# A minibinder against a Lactiplantibacillus transcription regulator

This site on a transcription regulator from Lactiplantibacillus poses a problem of mixed chemistry. Its strands and loops expose valine, leucine and proline, while the neighbouring helices present glutamines, threonines and charged groups. A binder has to cover nonpolar surface while compensating any polar groups it takes away from water.

The starting design is a 93-residue minibinder that meets the site mainly through its strands. Each trial alters the best design so far, called the parent. All structures and shifts in binding are computed predictions, and none has been confirmed by measurement.

Target sequence: MAATTPVFDDFLNNYAAVLRYLNDRITAPLNTYHLTFDTFLIMHEIQTSHEPLLLMDIANSHHVSRSAISRQISILLKYDYVYQVSNPNDRRQKSLLLTKRGQEVDQALITTIQQTLGEWTQQLGKRRINNLLSLLNDFTQQIIEPTYTKSSPAPKDH

Starting binder: MKKKDKEIVLKRYLKIIKEAYKNPKSKEESGFTSDGKYKTQLKIFDFGKGLIIVQLSIFKKDENGNLVVVDNASPTSEKEAEKALKKMLKEVK

Predicted starting complex, target first:
């Protein structure tokens, strides 16, 4: 693998295979609920939050614009997966919560994803899946997350 | 769901609900029943100025060990939350 071409070929082929597989197993089934993976992630964040979430809280955590999140939340409102609760101190601030139907759909999709992960573990073994997840976490923390943080951290030296 | 587990969840969640309306504060409480077959969840959202939303959920493990929603409710008053909790626990098998 000293030549750069084999690394590129392995990345390109495996990345393409993973994307097609995940589309078939996770993304395409979301369409039966009128959801994309992005709208599902918004629903799941609302469900798992310990605090009421505002639209801007979600936009910040997903690293997207207010207008992009607003369009995705409009889809969730349309299908009655979420509802809004006005802040009694400022009626213009509205928190998002899942409806009863939204909670059921969120849990059904979690179950589907967990079944898929279970199949991977059965076929590859727990150790290898844990190694894969550890590498993905390293990639997320070391490569992806720095591209999102625009604020200057405090100087480390002193 | 075993009768003893229903009684434990009822007592515990009623106490939390009453305290939340007395001293409003967001909180989440969940746990599996003694046999591990059910999970119950109570979420309290305090919006201030007396607005509290309670979310109650009961899950059951299916044949593959995955959680499925058996019942849920989102009452907006203490009386309705206690009523919903009692009804949900009475109706779960």
């Amino acid at each position: 693998m000293a030549a750069t071409t084999p690394v590129f070929d392995d990345f390109l082929n495996n990345y393409a295979a993973v994307l097609r597989y995940l589309n078939d197993r996770i993304t395409a089934p979301l369409n039966t609920y009128h959801l994309t993976f992005d709208t599902f992630l918004i629903m799941h964040e609302i469900q798992t939050s310990h605090e009421p979430l505002l639209l801007m809280d979600i936009a910040n955590s997903h690293h997207v614009s207010r207008s992009a999140i607003s369009r995705q939340i409009s889809i969730l409102l349309k299908y009655d997966y979420v509802y809004q609760v006005s802040n009694p101190n400022d009626r213009r601030q509205k928190s998002l919560l899942l409806t009863k139907r939204g909670q059921e759909v969120d849990q059904a999709l979690i179950t589907t994803i967990q079944q898929t992960l279970g199949e991977w573990t059965q076929q590859l073994g727990k150790r290898r899946i844990n190694n894969l997840l550890s590498l993905l976490n390293d990639f997320t923390q070391q490569i992806i997350e720095p591209t999102y943080t625009k604020s200057s951290p405090a100087p480390k030296d002193h | 769901m075993k009768k003893k587990d229903k009684e434990i969840v009822l007592k515990r969640y009623l106490k939390i609900i009453k305290e939340a309306y007395k001293n409003p504060k967001s909180k989440e409480e969940s746990g599996f029943t003694s046999d591990g077959k059910y999970k119950t969840q109570l979420k309290i959202f305090d919006f201030g100025k007396g607005l509290i939303i309670v979310q109650l959920s009961i899950f059951k493990k299916d044949e593959n060990g995955n959680l499925v929603v058996v019942d849920n409710a989102s009452p907006t008053s203490e009386k309705e939350a206690e009523k919903a909790l009692k009804k949900m626990l009475k109706e779960v098998k």

1. With Glu28→Ala, Asp62→Asn, Val68→Glu and Val69→Thr, predicted binding improves. Binder Ala28 still rests against target His50 but gives up the hydrogen bond, and Thr69 only grazes target Glu104 and Gln107, where valine packed. Asn62 and Glu68 now brush target Thr111. Elsewhere, binder Phe47 reaches target Leu97, and target Lys100 gains a salt bridge from Asp71 and a backbone hydrogen bond from Asn72. These indirect gains may outweigh the losses, though no single change can be credited. All four are kept.

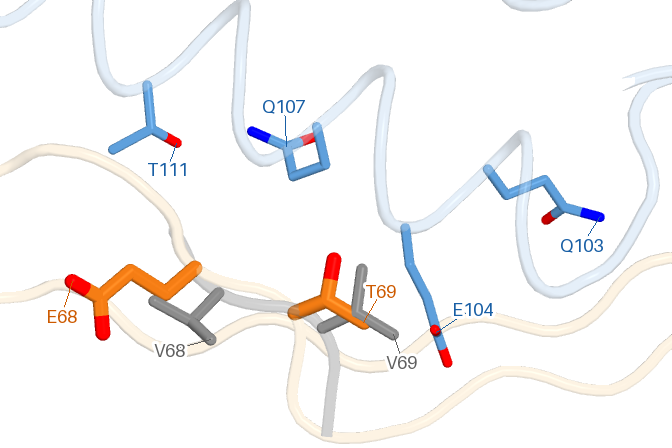
Val69→Thr and Val68→Glu, with old side chains gray, new ones orange, and target Gln103, Glu104, Gln107 and Thr111 blue. Throughout, dashed lines are the polar contacts of just the one model drawn; the text follows the consensus of the predictions, so the two can differ.

2. Adding Lys43→Tyr, Phe45→Tyr, Asp71→Thr and Asn72→Gln is expected to make binding much weaker. In the parent, Lys43 hydrogen-bonds to the backbone of target Gln47, Phe45 covers target Glu51, Pro52 and Leu97, and Asp71 and Asn72 hold target Lys100. The variant cannot be placed reliably, so the cause is uncertain, although threonine cannot supply the salt bridge. The parent stays.

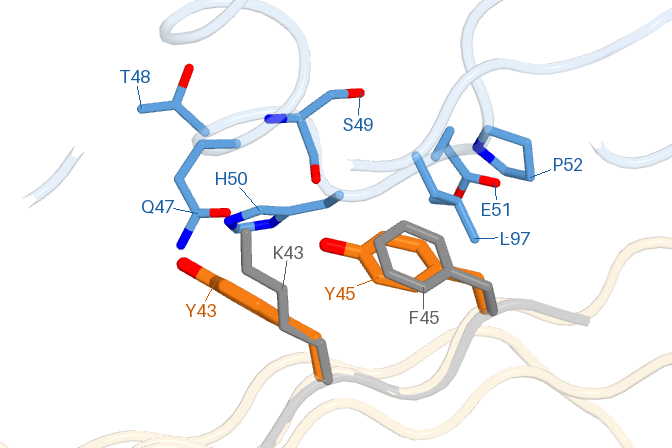
Phe45→Tyr and Lys43→Tyr laid onto the parent's pose, near target Gln47, Glu51, Pro52 and Leu97.

3. The Asn64→Ser variant's modelled binding parallels the parent's. Either side chain only skims target Gln115 from a binder loop, which suggests that little depends on the choice. Binder Lys49 regains a contact with target Asn89, without evident benefit. Asn64 stays.

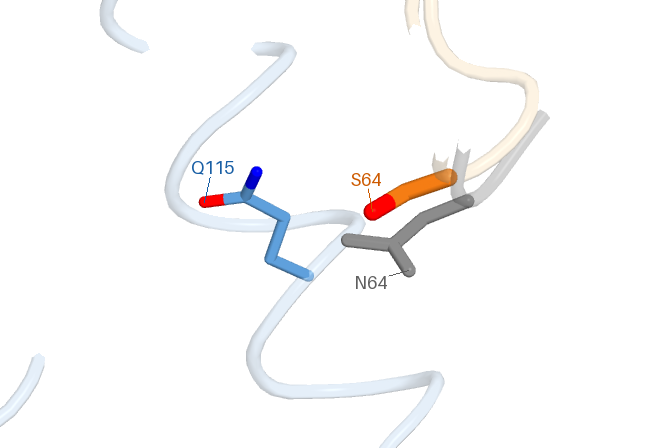
Asn64→Ser beside target Gln115.

4. If Asn66→Tyr is made, the binder is predicted to bind better. Asparagine, on the fourth strand, hardly reaches target Thr111, Gln114 and Gln115, whereas tyrosine lies against both glutamines. Its broad ring probably covers enough of this helix to offset a lost hydrogen bond between binder Ser74 and target Gln103. Tyr66 is carried forward.

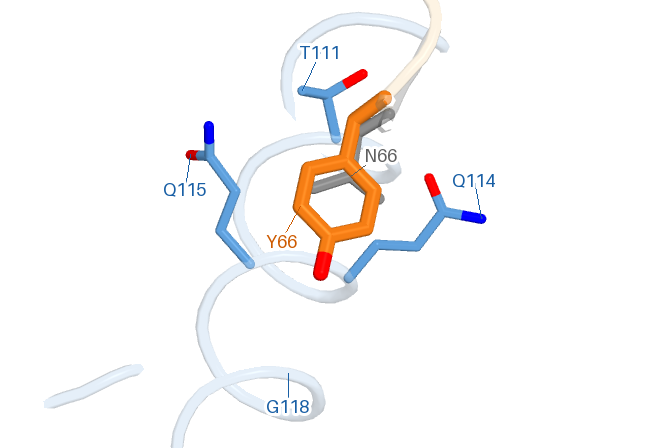
Asn66→Tyr with target Thr111, Gln114, Gln115 and Gly118.

5. Ser26→Asn against the target: probable improvement, as computed. Both loop residues make only glancing contact with target His50, Glu51 and Pro52. Binder Lys43 gains a hydrogen bond to the backbone of target Ser49, while binder Gln55 loses one to that of target Leu98. This exchange does not clearly explain the gain. Asn26 joins the parent.

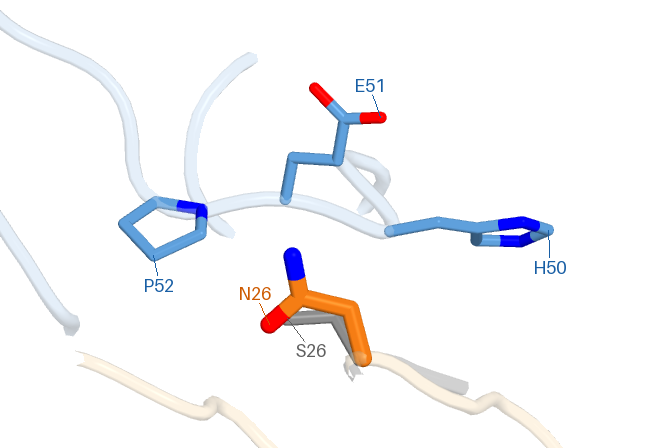
Ser26→Asn near target His50, Glu51 and Pro52.

6. Phe59→Tyr versus the parent: predicted better. The ring, on the third strand, still sits against target Gln107, and the added hydroxyl hydrogen-bonds to target Gln47. The benefit likely comes from gaining a polar partner at no cost in packing. Tyr59 is kept.

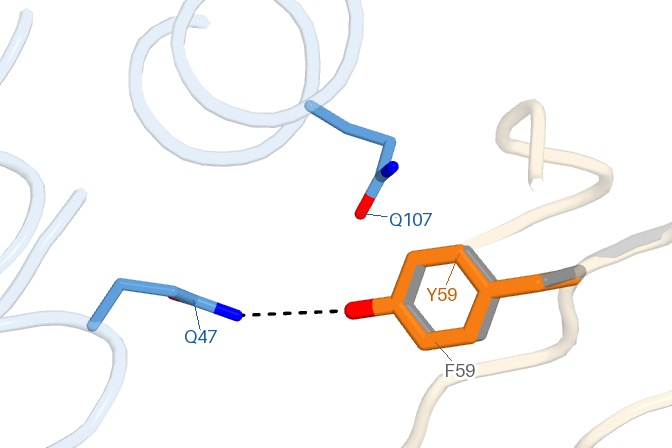
Phe59→Tyr with target Gln47 and Gln107.

7. With Asn26→Ser, Tyr66→Asn and Val92→Ala, computed binding weakens sharply. In the current parent, Asn26 leans on target Glu51, and Tyr66 both covers target Gln114 and Gln115 and hydrogen-bonds to the Gln114 backbone. The reversions leave only faint contacts, and binder Lys43 loses its bond to target Ser49. Position 92 has no lasting target contact either way, so undoing two earlier gains is the likelier cause. The parent stays.

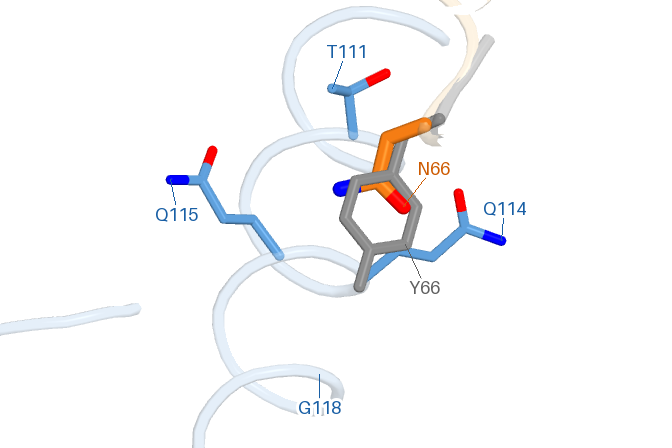
Tyr66→Asn with target Thr111, Gln114, Gln115 and Gly118.

8. Adding Asn26→Trp, Gln55→Val, Leu67→Tyr and Glu68→Asp is expected to make binding far weaker. In the parent, Asn26 meets target Glu51, Leu67 makes backbone hydrogen bonds with target Gln107 and Thr111, and the other two residues touch the target only lightly. No dependable pose emerges for the variant. The large new rings might crowd the interface, but that is conjecture. The changes are dropped.

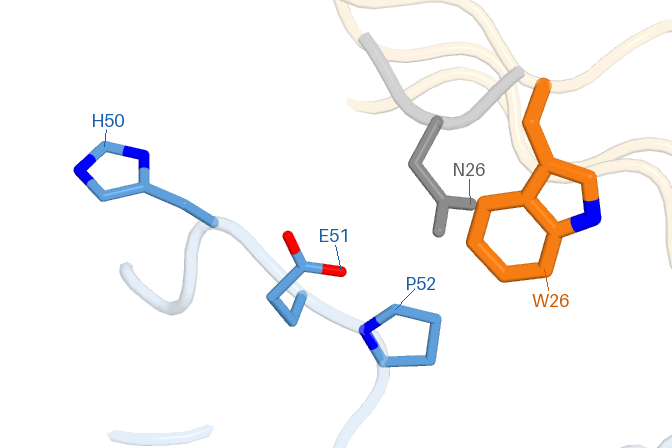
Asn26→Trp near target His50, Glu51 and Pro52.

9. The variant with Asn26→Ser, Phe47→Leu, Ile53→Val and Tyr66→Glu falls far below the parent in predicted binding. The parent's Phe47 covers target Pro52, Val85 and Ser95, and its Ile53 covers target Val85 and Leu97. Smaller side chains could leave this largely nonpolar patch underfilled, while the favorable Asn26 and Tyr66 also disappear. The variant's placement is uncertain, and these effects cannot be separated. Nothing is kept.

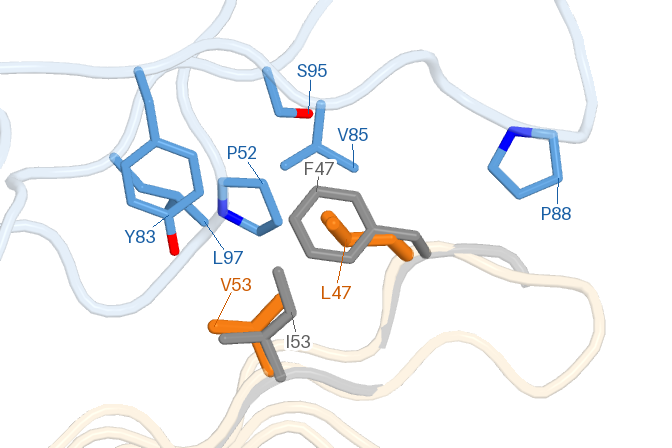
Phe47→Leu and Ile53→Val with target Pro52, Val85, Ser95 and Leu97.

10. If Leu42→Ile, Glu63→Lys and Val92→Ala are made, the binder is expected to bind better. None of these positions has a persistent target contact before or after, so the contacts offer no explanation. Ala92 is tolerated here, which supports blaming the reversions in trial 7. All three changes enter the parent.

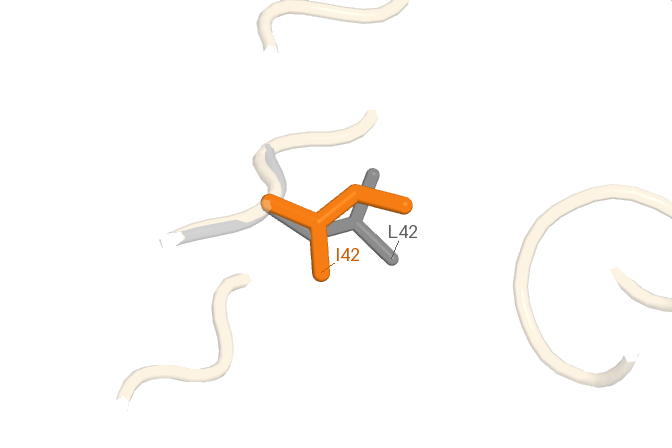
Leu42→Ile, with no target residue close enough to be drawn.

11. Asp46→Ser, Leu51→Met, Asn62→Glu and Ser74→Gln against the target: probable severe impairment, as modelled. Gln74 hydrogen-bonds to target Tyr83 and the backbone of target Leu98, where serine made only light contacts. Met51 keeps leucine's contact with target Pro88, Ser46 newly grazes target Pro52, and Glu62 loses a faint hold on target Thr111 and Gln115. These contacts do not explain the drop, and new hydrogen bonds evidently do not guarantee a better prediction. The parent stays.

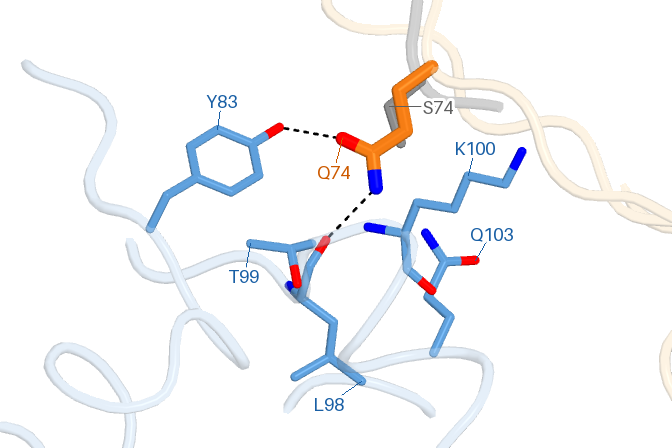
Ser74→Gln with target Tyr83, Leu98, Lys100 and Gln103.

12. Phe45→Leu, Phe47→Leu, Asn72→Ser and Ser74→Ala versus the parent: predicted far worse. Leu45 loses target His50 and Leu97, Leu47 loses target Ser95, and binder Ile53 comes away from target Val85. Ser72 only skims target Lys100 and Gln103, and Ala74 keeps just a touch of target Tyr83. New hydrogen bonds from binder Tyr59 and Thr69 to target Gln103 do not compensate. Thinner packing without the rings is a plausible cause, though it is not isolated. The changes are dropped.

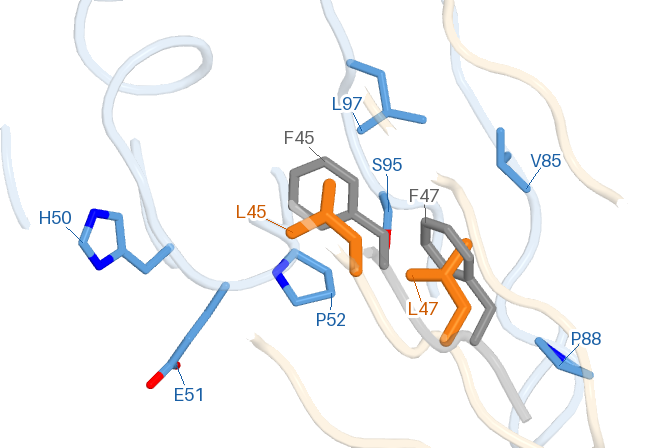
Phe47→Leu and Phe45→Leu with target His50, Pro52, Val85, Ser95 and Leu97.

13. With Ser57→Ala, predicted binding holds about steady. Serine's slight contact with target Gln103 disappears, while binder Asn72 regains packing and a backbone hydrogen bond with target Lys100. The hydroxyl appears dispensable in this parent, but removing it brings no clear advantage, and Ser57 stays.

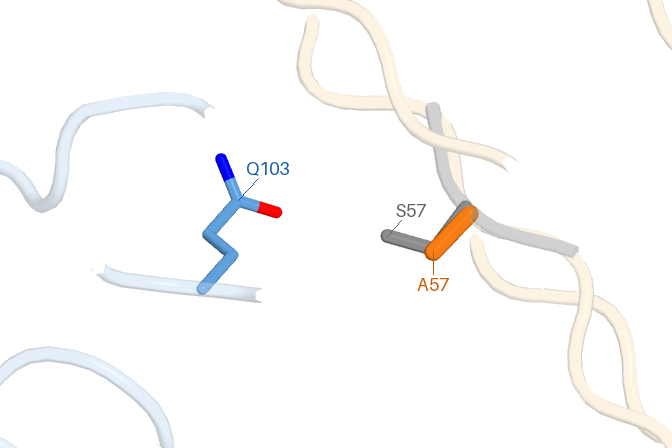
Ser57→Ala beside target Gln103.

14. Adding Lys49→His, Leu51→Ile, Asp71→Glu and Asn72→Ser is expected to make binding much weaker. In the parent, Lys49 and Leu51 rest on target Pro88, Lys49 hydrogen-bonds to target Asn89, Asp71 pairs with target Lys100, and Asn72 lies against target Gln103. The variant has no trustworthy pose. Altered reach and branching may disturb both regions, even where charge or nonpolar character is conserved. The parent stays.

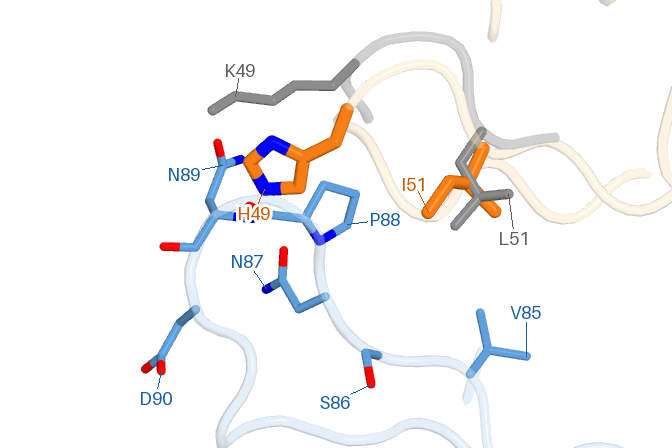
Lys49→His and Leu51→Ile laid onto the parent's pose, near target Val85, Pro88 and Asn89.

15. The Val70→Ala variant underperforms the parent in modelled binding. Neither residue steadily contacts the target, and binder Asn72 even gains a backbone hydrogen bond with target Lys100, so the interface does not explain the loss. Valine suits strands better than alanine does and may support the binder's fourth strand. Val70 stays.

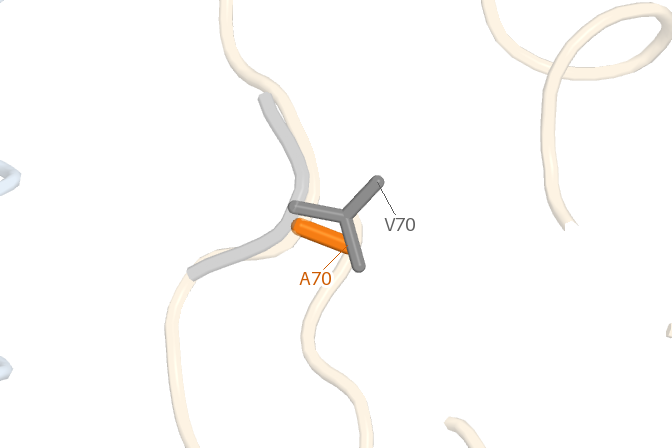
Val70→Ala, with no target residue near enough to be shown.

The best design is the one from trial 10, predicted to bind far better than the start and with a confidently modelled interface. It carries Ser26→Asn, Glu28→Ala, Leu42→Ile, Phe59→Tyr, Asp62→Asn, Glu63→Lys, Asn66→Tyr, Val68→Glu, Val69→Thr and Val92→Ala.

Final binder: MKKKDKEIVLKRYLKIIKEAYKNPKNKAESGFTSDGKYKTQIKIFDFGKGLIIVQLSIYKKNKNGYLETVDNASPTSEKEAEKALKKMLKEAK

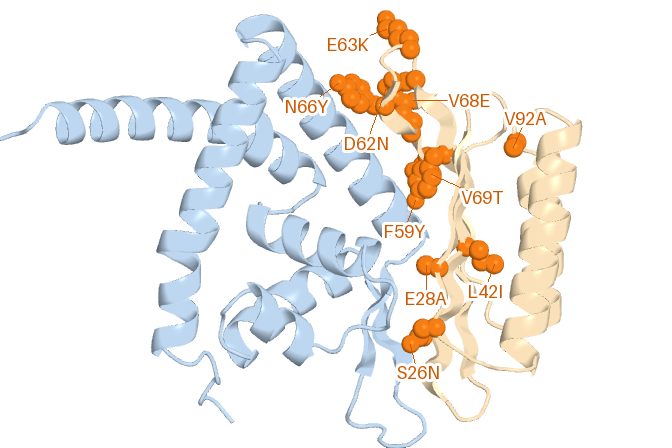
The final complex, with the target pale blue, the binder pale orange, and side chains that differ from the start as orange spheres.

Against this target, the predictions favor a well-filled nonpolar contact flanked by polar anchors. Aromatic Phe45 and Phe47 and aliphatic Leu51 and Ile53 on the binder cover target Pro52, Val85, Pro88 and Leu97. Facing the helices, single changes support tyrosine at binder position 59, spanning target Gln47 and Gln107, and at 66, against target Gln114 and Gln115. Another supports asparagine at 26, beside target Glu51.

The best model also uses binder Lys43 to reach the backbone of target Gln47 and Ser49, Lys49 to bond with target Asn89, and acidic Asp71 to pair with target Lys100. Binder Asn72 sits against target Gln103, and Leu67 makes backbone hydrogen bonds with target Gln107 and Thr111.

The predictions disfavor shrinking the nonpolar side chains or replacing several anchors together, although that evidence comes from combined changes. They also disfavor alanine at binder position 70, so a residue without steady target contact should not be assumed free to change.